A binder to Immunity protein 10 must solve a problem of mixed chemistry. The site spans strands and loops where tyrosine rings and small hydrophobic patches lie among charged side chains and exposed backbone, so covering the nonpolar surface risks burying polar groups that need partners.

Target sequence: MTDHHTYGTSTHTADELVRLVSDHLGLVFTERDSDYRGVYHLASSSNGRIEIQPNPIPGDDGEDDLYAPEHLAAQVLLLTTTPTPDPALHARLGSLEGLIHLNHETV

Starting design, a helical minibinder of 83 residues: SEKLRRQMQRILNDFRREVEESLEAARAAGESVDSALAKLASLDEMAAAISAGMSVDEFIREFVERLGSPNSRHDLQHLRRQQ

Predicted starting complex, target first:
């Protein structure tokens, strides 16, 4: 039962959010270059993963697409994937200024 | 469409890199590489199927069944919205 959360920010850049989350949670993010989603940052462990994803992504028509078009106000997304629900993680993320919880899904 | 086909290949390419990283980690640790090699073979088959006209719905179904990565979930959701 994999647990997925989406957060967004309209007030932080991706680099600022990486620093905030890295400092707050004691995580190390690495930069990834995806053919599909562009450049994003990843912190991964056996307990799950956190991705910091700019909402604008490369489009085929020379215009940027949105990774989460349903969340137009978010300039940067924070995506979590954990093998089971992790309430402590989400309590800690929820305490970060400017980070808004947008969606929760369990698969 | 040609656009959707390119997007499917991009998702496969991202996952291929992930599998290649797992393969290298297994080699460095002296662990079995059989799972990673099986996934690389599945990726090759799916890439050929996309070139032969696989639909987005078929791609998502096959990707989930054969590769089973929760890490690609958001990409697959975004892809589904593109059709």
């Amino acid at each position: 039962m994999t647990d997925h959360h989406t957060y967004g920010t309209s007030t932080h850049t991706a680099d600022e959010l990486v620093r905030l989350v890295s400092d707050h949670l004691g995580l190390v993010f690495t930069e990834r270059d995806s053919d599909y989603r562009g450049v994003y940052h990843l912190a991964s462990s056996s307990n799950g993963r956190i991705e910091i994803q700019p909402n604008p992504i490369p489009g085929d028509d020379g215009e940027d697409d949105l990774y989460a078009p349903e969340h137009l106000a978010a300039q940067v997304l924070l995506l979590t994937t954990t093998p089971t629900p992790d309430p402590a993680l989400h309590a800690r993320l929820g305490s970060l200024e400017g980070l808004i919880h947008l969606n929760h899904e369990t698969v | 469409s040609e656009k959707l086909r390119r997007q499917m290949q991009r998702i496969l390419n991202d996952f291929r890199r992930e599998v290649e990283e797992s393969l290298e980690a297994a080699r460095a640790a002296g662990e079995s590489v059989d799972s990673a090699l099986a996934k690389l073979a599945s990726l090759d088959e799916m890439a050929a199927a996309i070139s032969a006209g696989m639909s987005v719905d078929e791609f998502i179904r096959e990707f989930v069944e054969r590769l089973g990565s929760p890490n690609s979930r958001h990409d697959l959701q975004h892809l589904r919205r593109q059709q």

The binder meets the target through helices 1 and 4. All structures and binding outcomes here are computational estimates, and none has been measured. Each candidate adds a mutation to the best design so far and is compared with it.

## Candidate 1: H78F

With H78F in helix 4, the binder is predicted to bind more weakly. Histidine lies against target Y36 and Y67 and hydrogen-bonds to Y36 and the L66 backbone. Phenylalanine retains only the packing with Y36, suggesting that a ring without nitrogens cannot satisfy this partly polar spot.

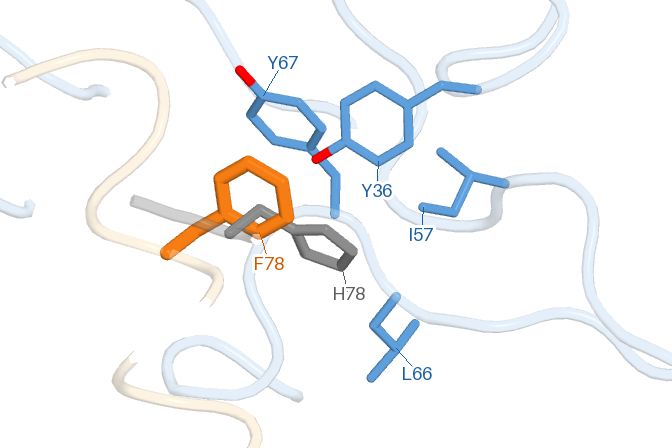
H78F, with the old side chain in gray, the new one in orange, and target Y36, I57, L66 and Y67 in blue. Each close-up shows one of several predicted models, with close polar atoms joined by dashes; some don't hold up in repeat predictions, and the text doesn't count them.

## Candidate 2: D75E

D75E, also in helix 4, reduces predicted binding. Both acids touch target Y36 and form a salt bridge with target R37, but only aspartate hydrogen-bonds to target Y67. The extra methylene probably spoils that geometry even though the charge is conserved.

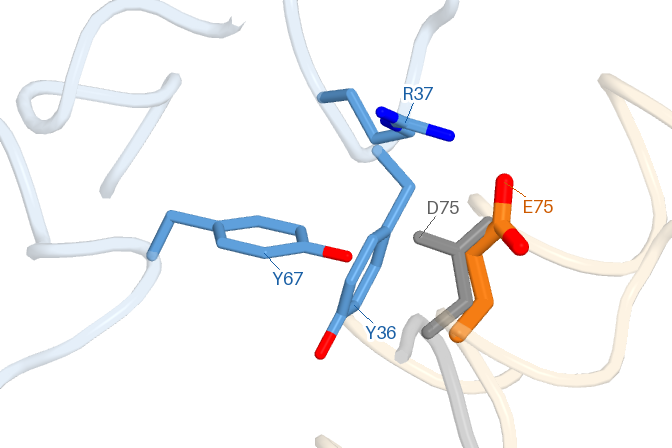
D75E beside target Y36, R37 and Y67.

## Candidate 3: R73W

R73W in helix 4 improves predicted binding and is carried forward. Arginine rests against target H4 and pairs with target E105. Tryptophan gives up the salt bridge but covers target H4, E105 and V107, while nearby hydrogen bonds rearrange. A broad ring may gain more from this strand surface than an ion pair that competes with water.

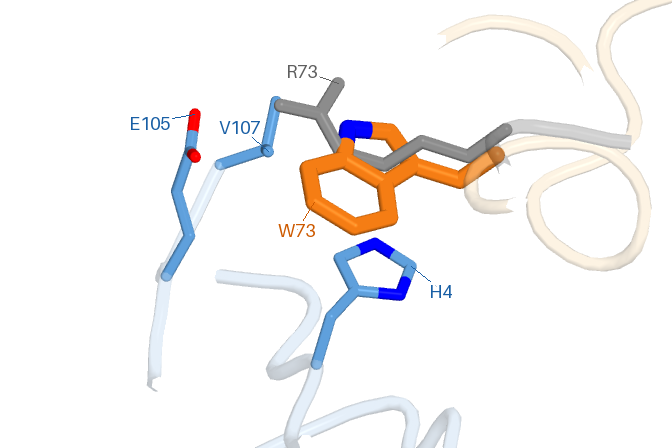
R73W with target H4, E105 and V107.

## Candidate 4: Q7M

Adding Q7M in helix 1 gives a design predicted to bind more tightly, so it is kept alongside R73W. Either residue lies against target Y36, and the contact pattern does not explain the gain. Methionine's flexible, nonpolar chain plausibly suits the ring better than an amide does.

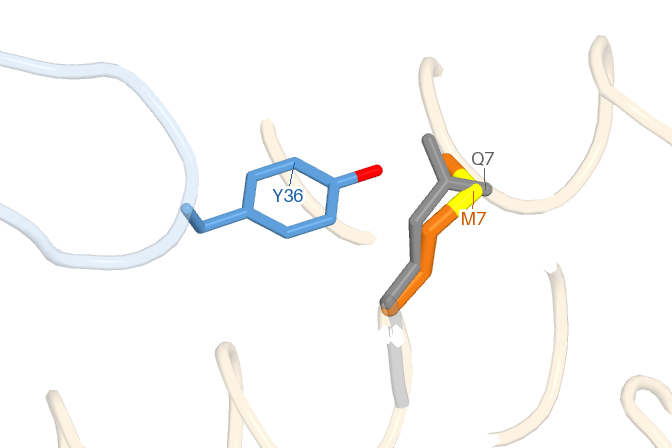
Q7M next to target Y36.

## Candidate 5: R10K

Predicted binding is essentially unchanged by R10K in helix 1, and arginine stays. Lysine preserves the packing against target D35 and Y36 but loses the salt bridge to target D60. Either that bridge contributes little, or a new one between binder E18 and target R49 compensates.

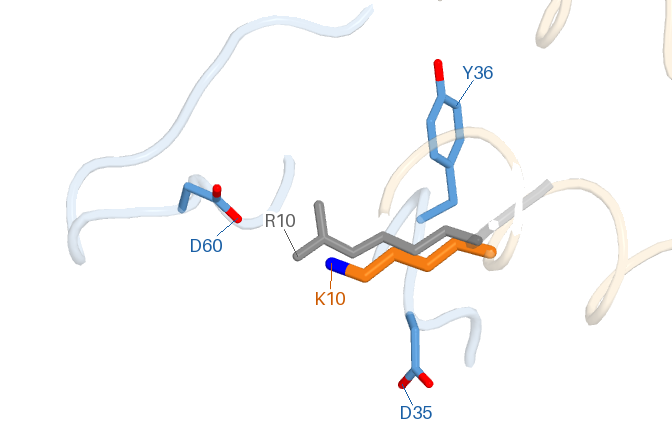
R10K with target D35, Y36 and D60.

## Candidate 6: R17K

R17K, farther along helix 1, performs about the same in silico and is not adopted. Lysine takes over arginine's salt bridge with target D35, so either positive group appears adequate.

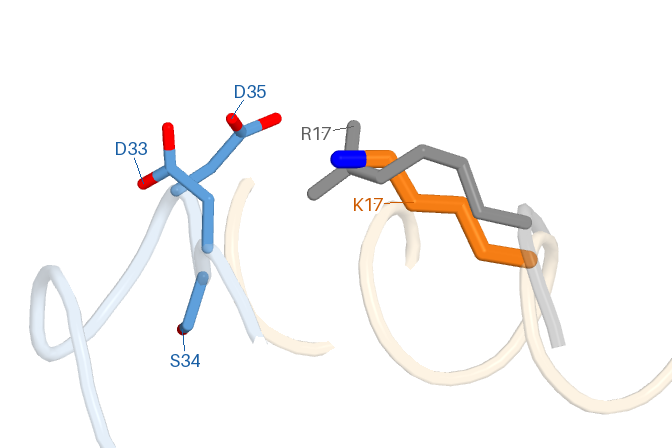
R17K near target D33, S34 and D35.

## Candidate 7: R10I

With R10I, predicted binding is much weaker. Isoleucine still touches target D35 and Y36, but the bridge to target D60 disappears, as do some contacts of binder D14. Lysine incurs the same losses without penalty, so they cannot alone explain the result. The position may need a positive charge near this acidic surface, or a long, flexible chain.

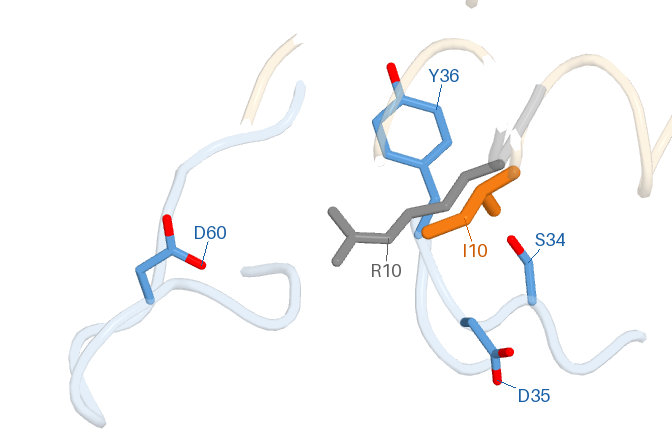
R10I with target S34, D35, Y36 and D60.

## Candidate 8: H78V

H78V greatly reduces predicted binding. Valine touches only target Y67, giving up histidine's packing with target Y36 and its hydrogen bonds to Y36 and the L66 backbone. It seems to lack both the reach and the polarity to link these groups.

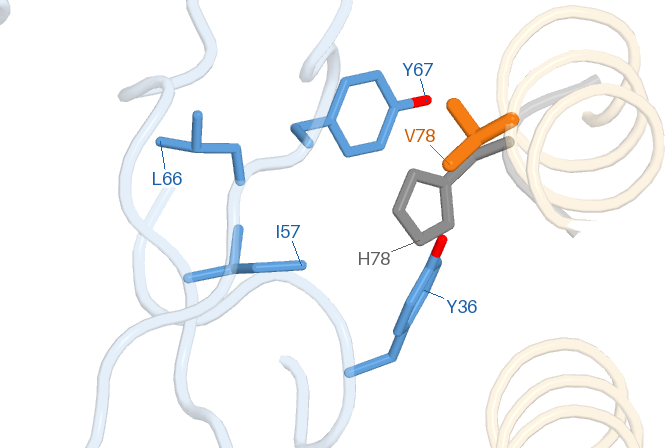
H78V among target Y36, I57, L66 and Y67.

## Candidate 9: H74R

H74R in helix 4 outperforms the best design so far in silico and joins Q7M/R73W. Histidine contacts target Y67 and L79 and hydrogen-bonds to the target T80 backbone. Arginine keeps these interactions, though a hydrogen bond from its own backbone to Y67 is lost. It also reaches target H4 and hydrogen-bonds to target T6 and the H5 backbone. Its length and its hydrogen-donating guanidinium group probably let it engage more of the strand surface.

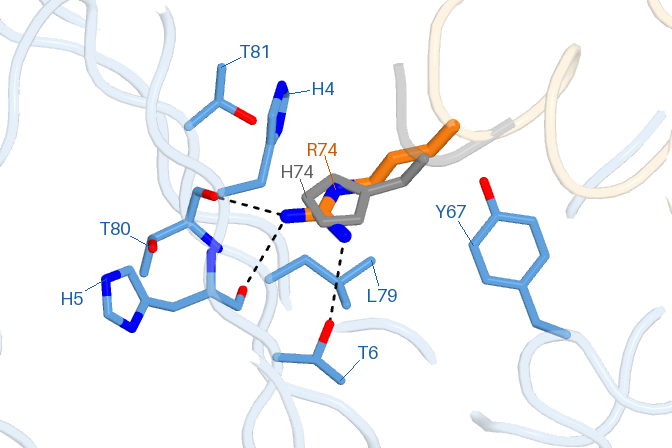
H74R with target H4, H5, T6, Y67, L79 and T80.

## Candidate 10: H78F

H78F, now on the Q7M/R73W/H74R background, is predicted to bind much more weakly. Here phenylalanine lies against target Y67 and A68, away from Y36 and without histidine's hydrogen bonds. Binder D75 also loses its salt bridge to target R37, suggesting that the disturbance spreads along the helix.

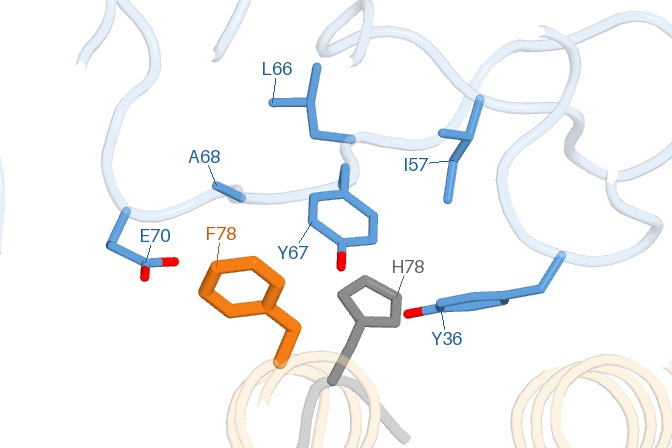
H78F with target Y36, L66, Y67 and A68.

## Candidate 11: D14L

D14L in helix 1 underperforms in silico. Aspartate sits close to the like charge of target D35, yet it hydrogen-bonds to target S34 and the backbone of D35 and Y36. Leucine exchanges this network for contact with target R37. The hydrogen bonds apparently outweigh any repulsion.

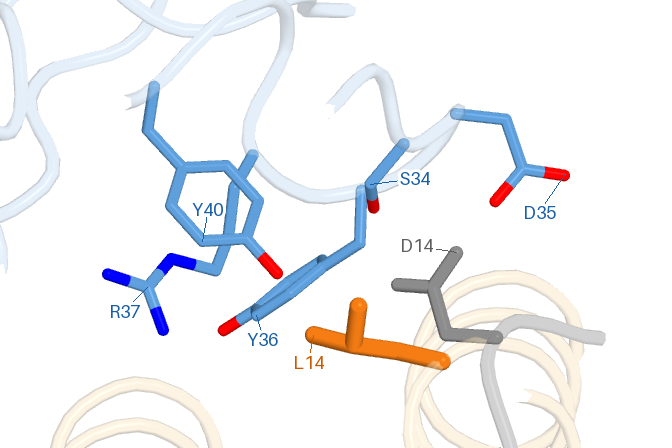
D14L beside target S34, D35, Y36 and R37.

## Candidate 12: E21P

E21P in helix 1 leaves predicted binding about the same and is not kept. Glutamate forms a salt bridge with target R32, whereas proline has no lasting contact. Since proline also tends to disrupt helices, this tolerance suggests that the position is peripheral to the interface.

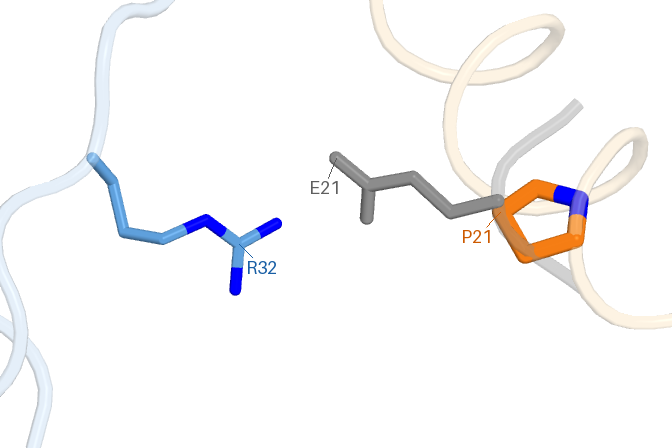
E21P near target R32.

## Candidate 13: D75L

Predicted binding is sharply reduced by D75L. Leucine still fits against target Y36 and R37, but the salt bridge to R37 and the hydrogen bonding to target Y67 are gone. Glutamate keeps the bridge and suffers less, albeit on an earlier background, so both charge and length probably matter.

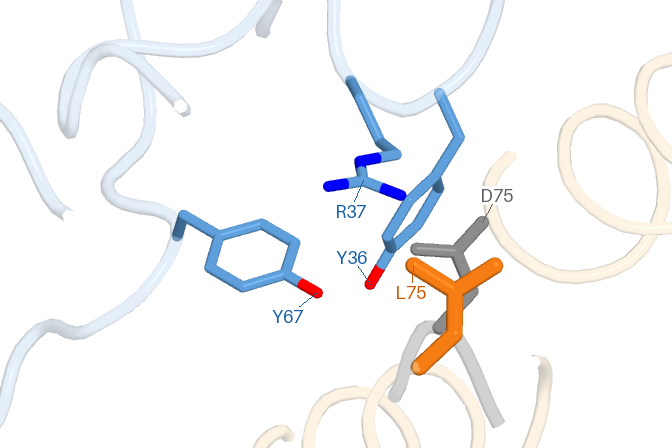
D75L with target Y36, R37 and Y67.

## Candidate 14: H78Y

The H78Y design is predicted to bind far more weakly. Tyrosine settles against target Y67, A68 and E70 and reproduces none of histidine's hydrogen bonding to target Y36 and L66. A polar aromatic residue thus seems insufficient unless its size and bonding geometry also match.

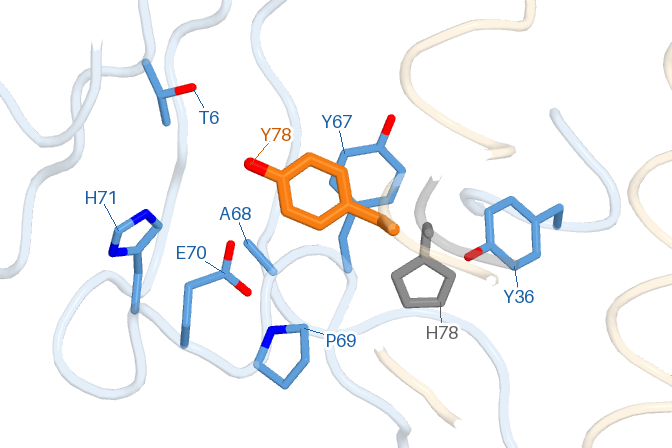
H78Y with target Y36, Y67, A68 and E70.

## Candidate 15: M7F

M7F underperforms by a wide margin in silico. Phenylalanine keeps methionine's contact with target Y36 and adds target G59, but the salt bridges from binder R10 to target D60 and from binder D75 to target R37 are lost. The rigid ring may displace neighbours that a flexible chain accommodates.

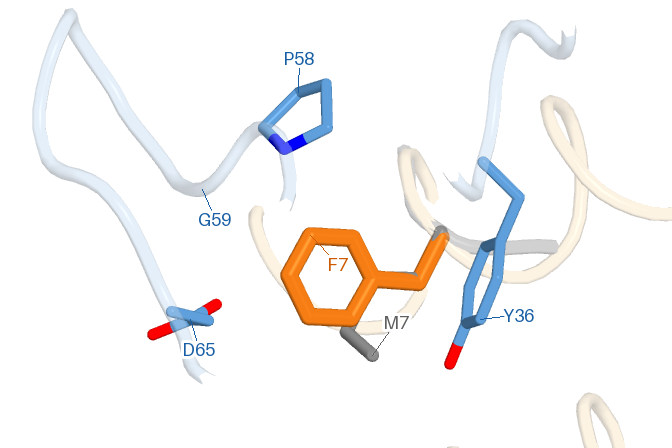
M7F near target Y36, P58, G59 and D65.

## Candidate 16: L79W

With L79W in binder helix 4, predicted binding is far weaker. The leucine's backbone hydrogen-bonds to target Y36. The tryptophan variant cannot be placed reliably on the target, so its contacts are unknown, and crowding by the larger ring is only a conjecture.

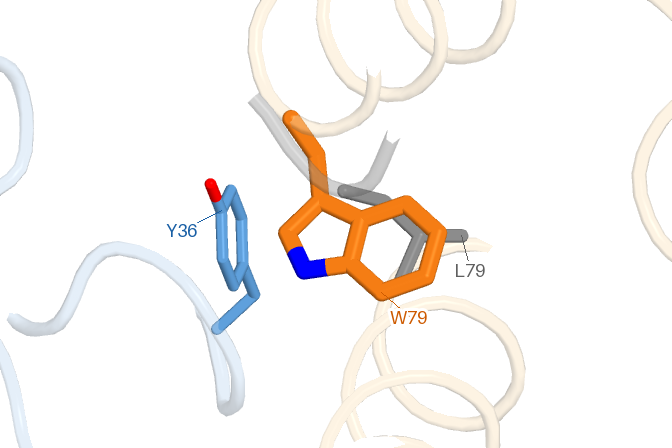
Binder mutation L79W with target Y36.

## Candidate 17: S32E

S32E, in a binder loop, leaves predicted binding effectively unchanged and is not retained. Neither serine nor glutamate makes persistent contact with the target, which probably explains the indifference.

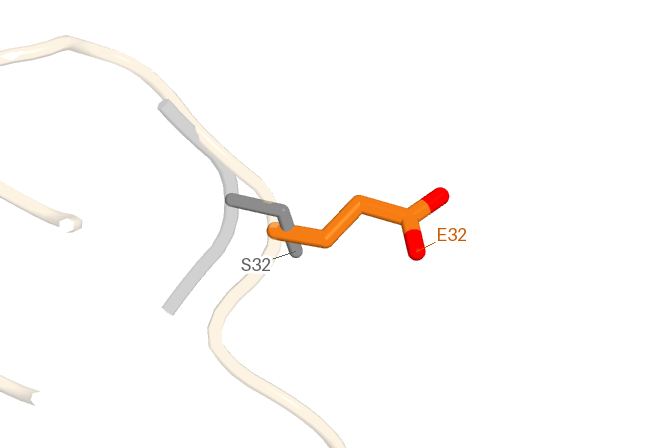
S32E, with no target residue near enough to be shown.

## The resulting design

The best design overall is Q7M/R73W/H74R. It is predicted to bind much more tightly than the starting design, and its interface is modelled with confidence.

Final sequence: SEKLRRMMQRILNDFRREVEESLEAARAAGESVDSALAKLASLDEMAAAISAGMSVDEFIREFVERLGSPNSWRDLQHLRRQQ

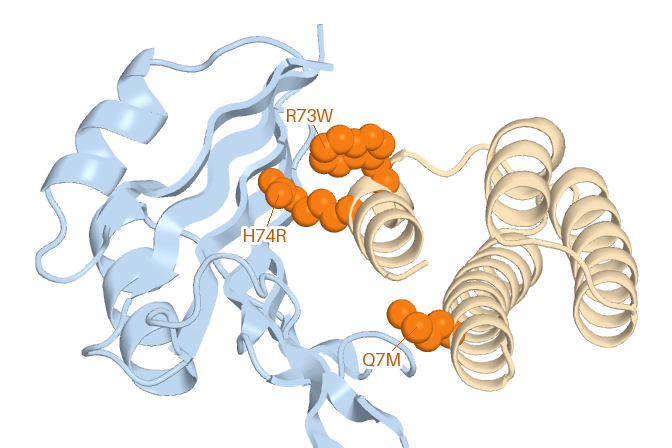
The final complex, with the target in pale blue, the binder in pale orange and the side chains of Q7M/R73W/H74R as orange spheres.

## What this target asks of a binder

The predictions favor a binder that surrounds target Y36 and Y67 with close packing and well-placed polar groups. On helix 4, this means histidine at 78 to link the tyrosines, a short acid at 75 to engage target R37 and Y67, and leucine rather than tryptophan at 79. Toward the target strands, they favor a broad aromatic ring at binder position 73 and a long hydrogen-bond donor, arginine, at 74.

On helix 1, the preferred residues are flexible, nonpolar methionine at 7, arginine or lysine at 10, and aspartate at 14 to hydrogen-bond with the target loop. Binder position 17 accepts either arginine or lysine, and positions 21 and 32 tolerate the mutations tried.

The predictions argue against hydrophobic replacements at binder positions 10, 14, 75 and 78, a longer acid at 75, and bulkier rings at 7, 78 and 79. Added surface appears useful only where the polar network around the target's tyrosines stays largely intact.